# A helical minibinder against an Alcaligenaceae DUF2383 protein

A lone phenylalanine is the only aromatic residue in the site studied here, on a DUF2383 domain-containing protein from Alcaligenaceae. Aliphatic side chains make up much of the remaining surface, interspersed with polar and charged groups.

Target sequence: MNANDHRLVMTELDALKQQVVSTIQKFEAAGLTAMLKDDYVALHTLEHRIMEMHHAHACAVETEHLHGVAVHEPD

The starting binder, 76 residues in two helices: SAALARARARLAALQELLDILIDALRRIREMRRRGEVSPEEAEAAERVIRELIEEMREVAEEAREVIDELEEEARS

In silico complex, binder last:
């Protein structure tokens, strides 16, 4: 998996994170955070996991970039 | 393939979001049955959750179509 592949996944994870944040905001606006507390917490947990996946791909991009610089000229 | 792995990961995350929303709908119905919320409160909350579910189902269906296309290409 090259750096561009990781960046594409990061773009999709960003869009997915926005959907989860929008869902969290709708829970807050509708007053559902107490009624559906367990589900509200699950949404925040999912958001955090998406951020962790995004971070892992960002780290993989940096590793690919360093390998390209350290071994031979990048494209 | 890396493209297929990425598309599957995206679909899995969308399905997890859907599962959370479906569980929320189920929980509202249980609360109503137990008398913990009024019928009016339950209906209002269900409407919000159903709209979210429909939105996410559309996105997930699009993601599934991408996976199907990538799987057919891998067989070719």
């Amino acid at each position: 998996m090259n750096a561009n592949d990781h960046r594409l996944v990061m773009t999709e994870l960003d869009a997915l994170k926005q959907q989860v944040v929008s869902t969290i905001q709708k829970f807050e606006a509708a007053g559902l955070t107490a009624m559906l507390k367990d589900d509200y917490v699950a949404l925040h947990t999912l958001e955090h996991r998406i951020m962790e996946m995004h971070h892992a791909h960002a780290c993989a991009v940096e590793t690919e970039h360093l390998h390209g610089v350290a071994v031979h000229e990048p494209d | 393939s890396a493209a297929l792995a990425r598309a599957r990961a995206r679909l899995a995350a969308l399905q997890e979001l859907l599962d959370i929303l479906i569980d929320a709908l189920r929980r509202i119905r249980e609360m109503r049955r137990r008398g913990e919320v009024s019928p009016e409160e339950a209906e209002a909350a269900e409407r919000v959750i159903r709209e979210l579910i429909e939105e996410m189902r559309e996105v997930a269906e699009e993601a599934r179509e991408v996976i199907d296309e990538l799987e057919e290409e891998a067989r070719s």

All structures and binding effects here come from computation, and only experiments could confirm them. Each mutant is compared with the parent sequence, meaning the best design so far. Mutations are always in the binder, and the residues it contacts are the target's.

## Around the target's Phe27 and Leu36

V48I adds a methylene to a valine on the binder's second helix that rests against Ala30 and Leu32. The result is a predicted loss. Isoleucine only grazes those residues, and the binder's Leu52 loses contact with Phe27, suggesting that extra bulk disturbs the local fit.

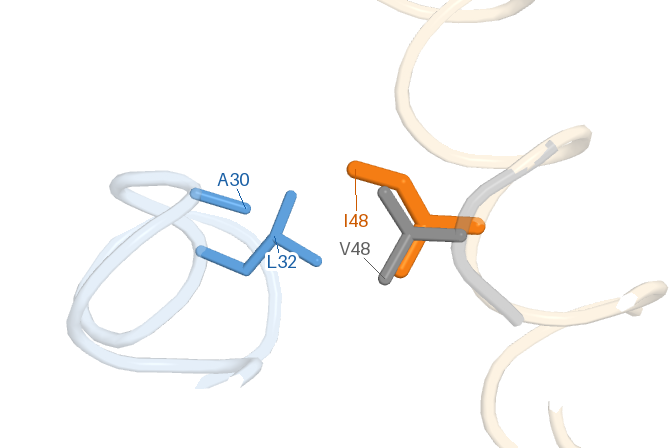
V48I beside Ala30 and Leu32, with the old side chain gray, the new one orange and target residues blue. In every panel, a dashed line is a polar contact in that particular model; some don't hold up in repeat predictions, and the text doesn't count them.

I28K replaces a first-helix isoleucine that packs against Leu36 in a target loop. Predicted binding is greatly reduced, and no reliable complex emerges. A charged amine is probably a poor partner for this nonpolar patch.

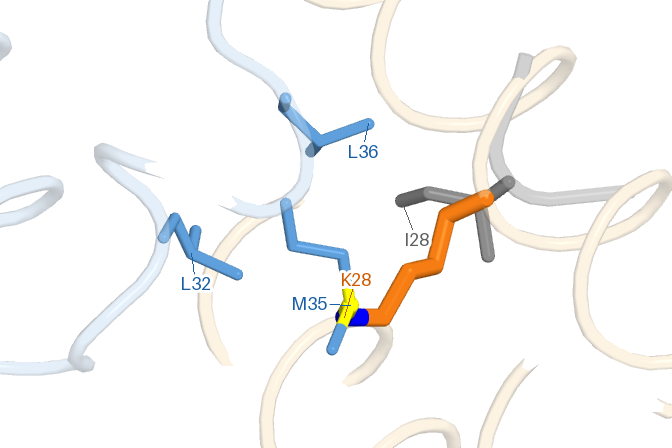
I28K with the target's Leu32, Met35 and Leu36.

One turn earlier, A24S adds a hydroxyl to an alanine lying against Leu36 and Asp39. It is predicted to be deleterious. Serine keeps the Leu36 contact and hydrogen-bonds to Asp39, but that bond may not repay the cost of removing water from both groups.

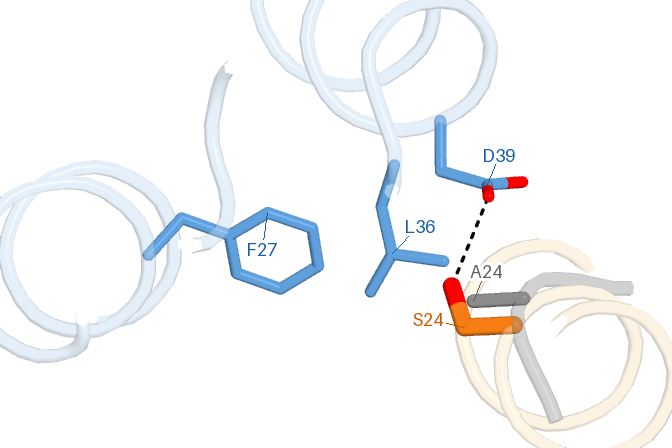
A24S with the target's Phe27, Leu36 and Asp39.

L21N puts a small amide in place of a first-helix leucine that packs on Phe27. Predicted binding is improved, and the mutant becomes the parent sequence. Asparagine merely brushes Thr23 and Phe27, so its contacts leave the gain unexplained.

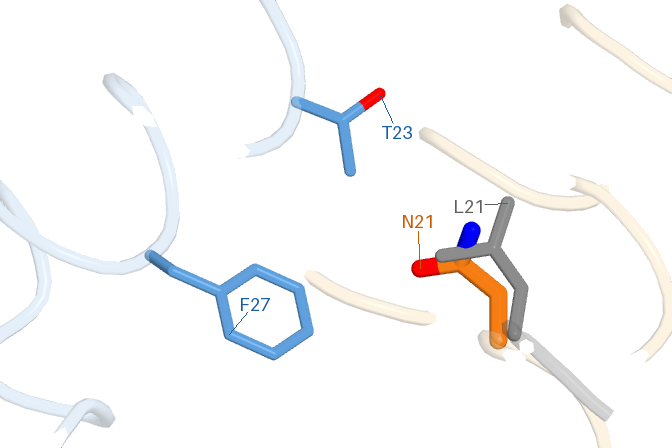
L21N with the target's Thr23 and Phe27.

## The target's helix from Leu16 to Thr23

L14T shortens a first-helix leucine that leans on the target's Leu16. This brings a predicted loss. Threonine hardly reaches Leu16, and the binder's Val48 loses Ala30; nonpolar contact seems to be surrendered with nothing in return.

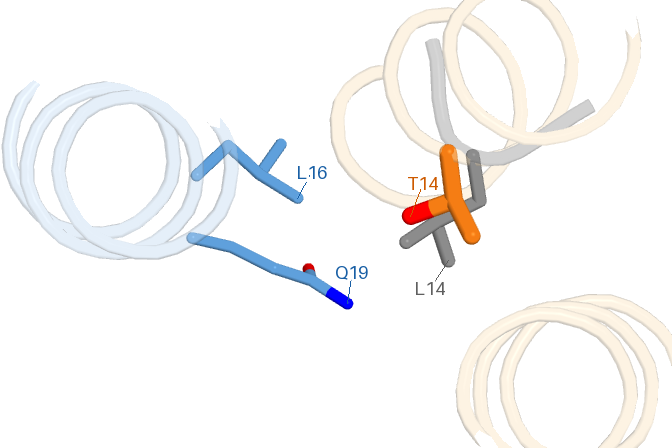
L14T with the target's Leu16 and Gln19.

The binder's Leu17 sits among Gln19, Val20, Thr23 and Leu46, and L17Y makes it aromatic. Predicted binding is reduced. Tyrosine packs on Val20, Thr23, Leu43 and Leu46 and hydrogen-bonds to Thr23, yet the binder's Ala13, Val48 and Leu52 lose Leu16, Ala30 and Lys26, respectively. The ring may fit only by shifting the helices.

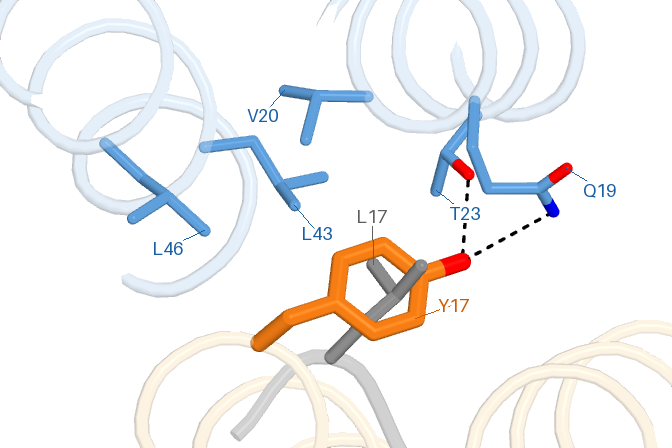
L17Y with the target's Gln19, Val20, Thr23, Leu43 and Leu46.

## The target's Ala30 to Asp39 segment

A24S is now made in the parent carrying Asn21, where the alanine still touches Leu36 and Asp39. This time the predicted loss is large. Serine again hydrogen-bonds to Asp39, consistent with a position that prefers a methyl group, though the contacts do not show why the penalty grows.

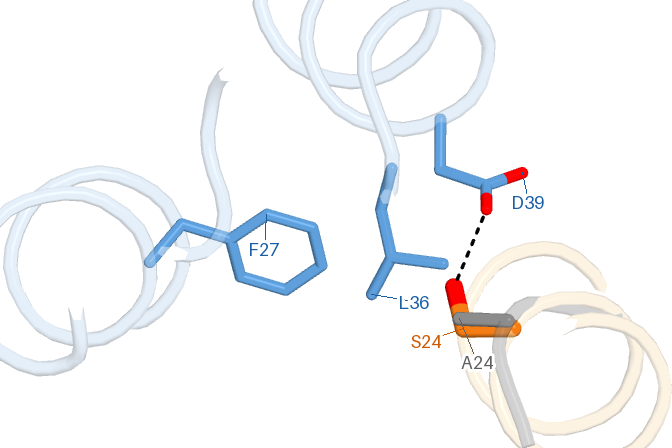
A24S in the L21N background, with the target's Phe27, Leu36 and Asp39.

V48W places an indole where valine meets Ala30 and Leu32. It is predicted to be strongly deleterious. The binder finds no dependable placement, which, together with the isoleucine result, suggests little spare room.

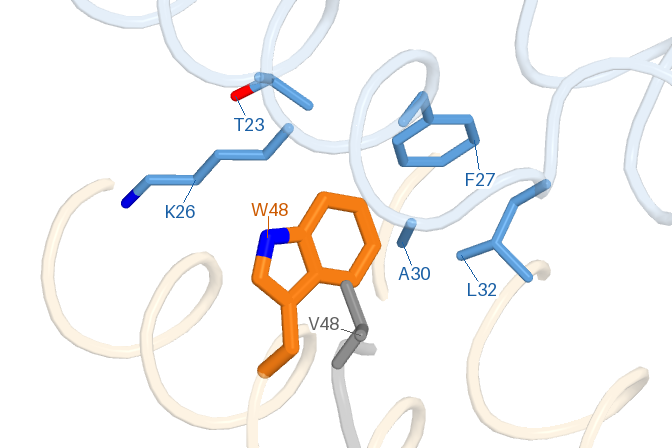
V48W with the target's Thr23, Lys26, Phe27, Ala30 and Leu32.

## Nonpolar patches and their charged borders

A13V enlarges a first-helix alanine that touches the target's Leu16. A predicted gain follows, and the mutation joins L21N in the parent sequence. Valine reaches Ile50 as well as Leu16, probably filling space between the two target helices. Elsewhere, the binder's Ala2, Ala5 and Met56 pick up Asp5, Met1 and Thr23, while its Leu17 leaves Gln19 and its Leu52 leaves Thr23.

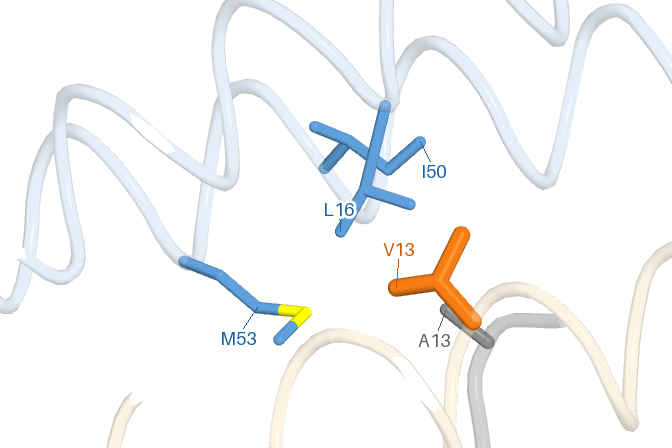
A13V with the target's Leu16, Ile50 and Met53.

V48T swaps one methyl for a hydroxyl on the valine facing Ala30 and Leu32. Predicted binding is essentially unchanged, and the parent keeps valine. Threonine retains only Leu32, but its tolerance suggests that size matters more here than strict hydrophobicity.

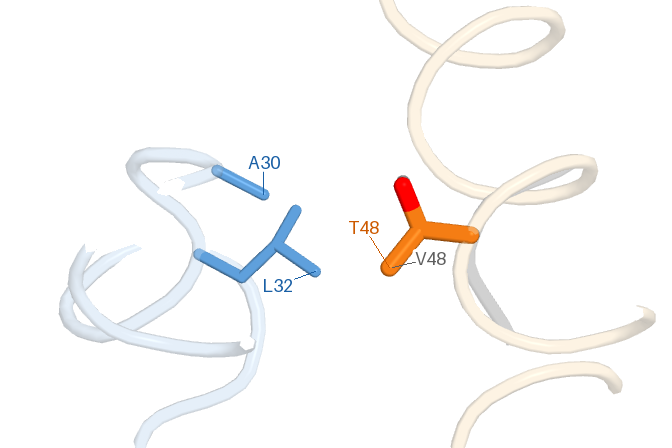
V48T with the target's Ala30 and Leu32.

E16Q removes the charge from a first-helix glutamate that packs on Leu46 and forms a salt bridge with Arg49. The mutation is predicted to be neutral and is not retained. Glutamine keeps the packing without the bridge, which may contribute little because water competes for both charges.

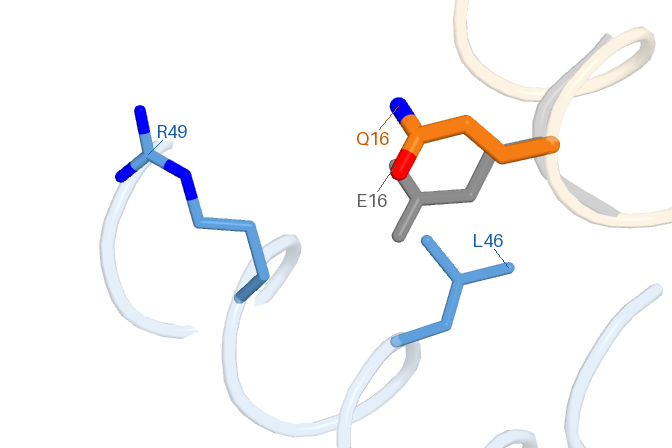
E16Q with the target's Leu46 and Arg49.

A45D introduces a carboxylate at a second-helix alanine in light contact with Leu32 and Met35. There is a large predicted loss. Aspartate presses on Leu32, while the binder's Val37, Val48 and Ile49 lose Met35, Leu32 and Leu36, respectively. An unpaired charge likely pushes this nonpolar cluster apart.

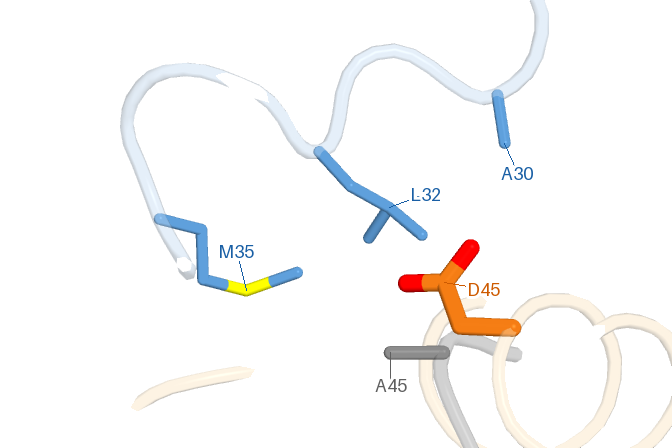
A45D with the target's Ala30, Leu32 and Met35.

## The target's Asp5, Lys26, Asp39 and Arg49

A2R + E16I alters the binder's alanine against Asp5 and its glutamate against Leu46 and Arg49. Together they reduce predicted binding. Arginine forms a salt bridge with Asp5, while isoleucine keeps Leu46 and gives up Arg49. The binder's Ala45 gains Met35 and its Ala5 loses Met1. Neither mutation can be singled out as the cause.

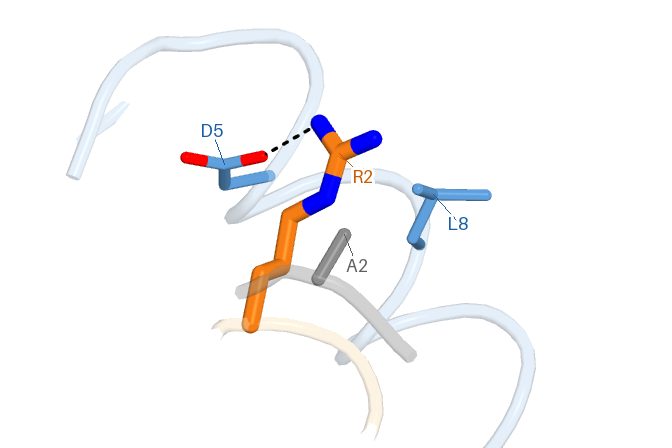
A2R, from A2R + E16I, with the target's Asp5 and Leu8.

R27G + E55M replaces a first-helix arginine that packs on Leu36 and pairs with Asp39, and a second-helix glutamate paired with Lys26. The combination is predicted to be neutral, and the parent stands. Neither new residue holds a steady contact, and the binder's Asp23 now lies near the like-charged Asp39. Both bridges appear dispensable, although opposing effects could cancel.

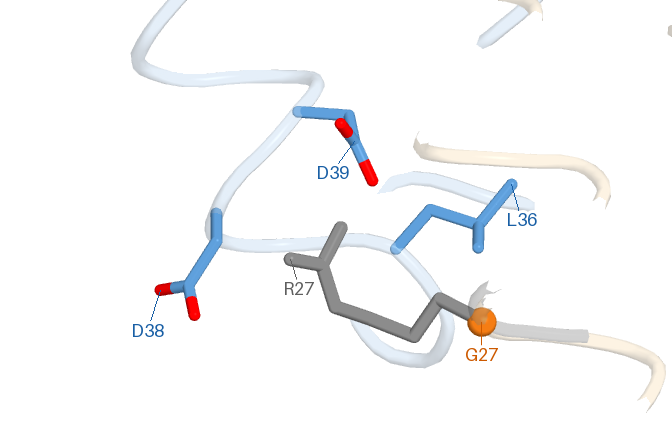
R27G, from R27G + E55M, with the target's Leu36, Asp38 and Asp39.

E16A + A74L trims the glutamate that meets Leu46 and Arg49 and enlarges a second-helix alanine with no stable target contact. No appreciable predicted gain or loss results, so neither is kept. Ala16 still touches Leu46, and Leu74 remains unengaged; the binder's Ala45 gains Met35 as its Met56 loses Thr23. Again, the Arg49 bridge seems optional.

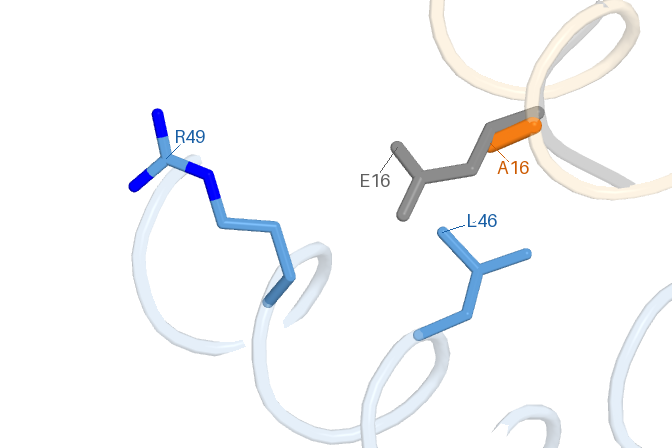
E16A, from E16A + A74L, with the target's Leu46 and Arg49.

## The target's Gln19 and Thr23

L14T + L17N makes two binder leucines polar, the first lying on Leu16 and the second on Val20, Thr23 and Leu46. The pair is predicted to be beneficial and enters the parent sequence. Thr14 hydrogen-bonds to Gln19, and Asn17 bonds to both Gln19 and Thr23 while packing on the latter. The binder's Ala5 and Met56 lose Met1 and Thr23.

A small polar network plausibly compensates for the lost leucine packing. L14T alone gave a predicted loss, so threonine may depend on its new neighbor. However, L17N is never tested alone, and the parent has since acquired Val13, so the credit cannot be divided.

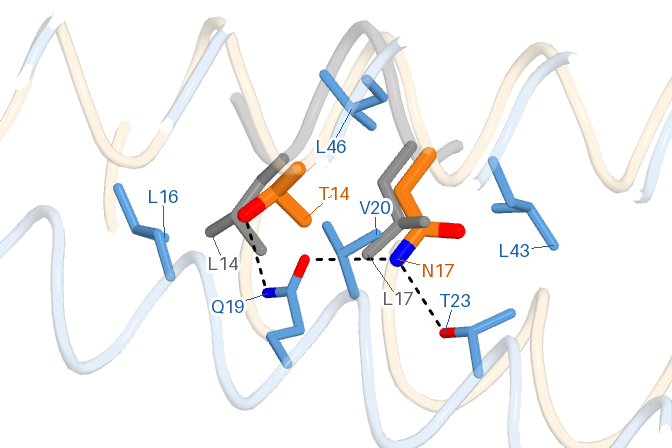
L14T + L17N with the target's Leu16, Gln19, Val20, Thr23, Leu43 and Leu46.

## What the surface asks of a binder

The best design carries A13V + L14T + L17N + L21N. It shows a large predicted gain over the start, with a confidently modelled interface.

Final sequence: SAALARARARLAVTQENLDINIDALRRIREMRRRGEVSPEEAEAAERVIRELIEEMREVAEEAREVIDELEEEARS

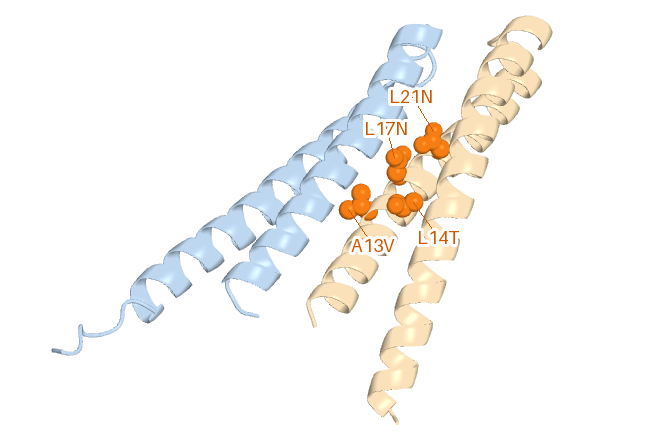
The final complex, with the target pale blue, the binder pale orange and side chains that differ from the start as orange spheres.

The predictions favor closely fitted nonpolar side chains near the target's loop: binder Ala24 and Ile28 against Leu36, Ala45 against Met35, and a valine-sized residue at 48 against Ala30 and Leu32. Binder Ile20 on Ala42, Leu43 and Leu46, and Ile49 and Leu52 on Phe27, complete the modelled core, though none is varied.

Along the binder's first helix, they favor valine at 13 to span Leu16 and Ile50, Thr14 and Asn17 together facing Gln19 and Thr23, and asparagine over leucine at 21. The salt bridges from binder positions 16, 27 and 55 appear less important, while those from Arg6 and Arg10 to the target's Glu12 are untested.

The predictions disfavor charge at binder positions 28 and 45, serine at 24, tyrosine at 17 and added bulk at 48. On this surface, a new hydrogen bond or salt bridge is not enough by itself to improve predicted binding.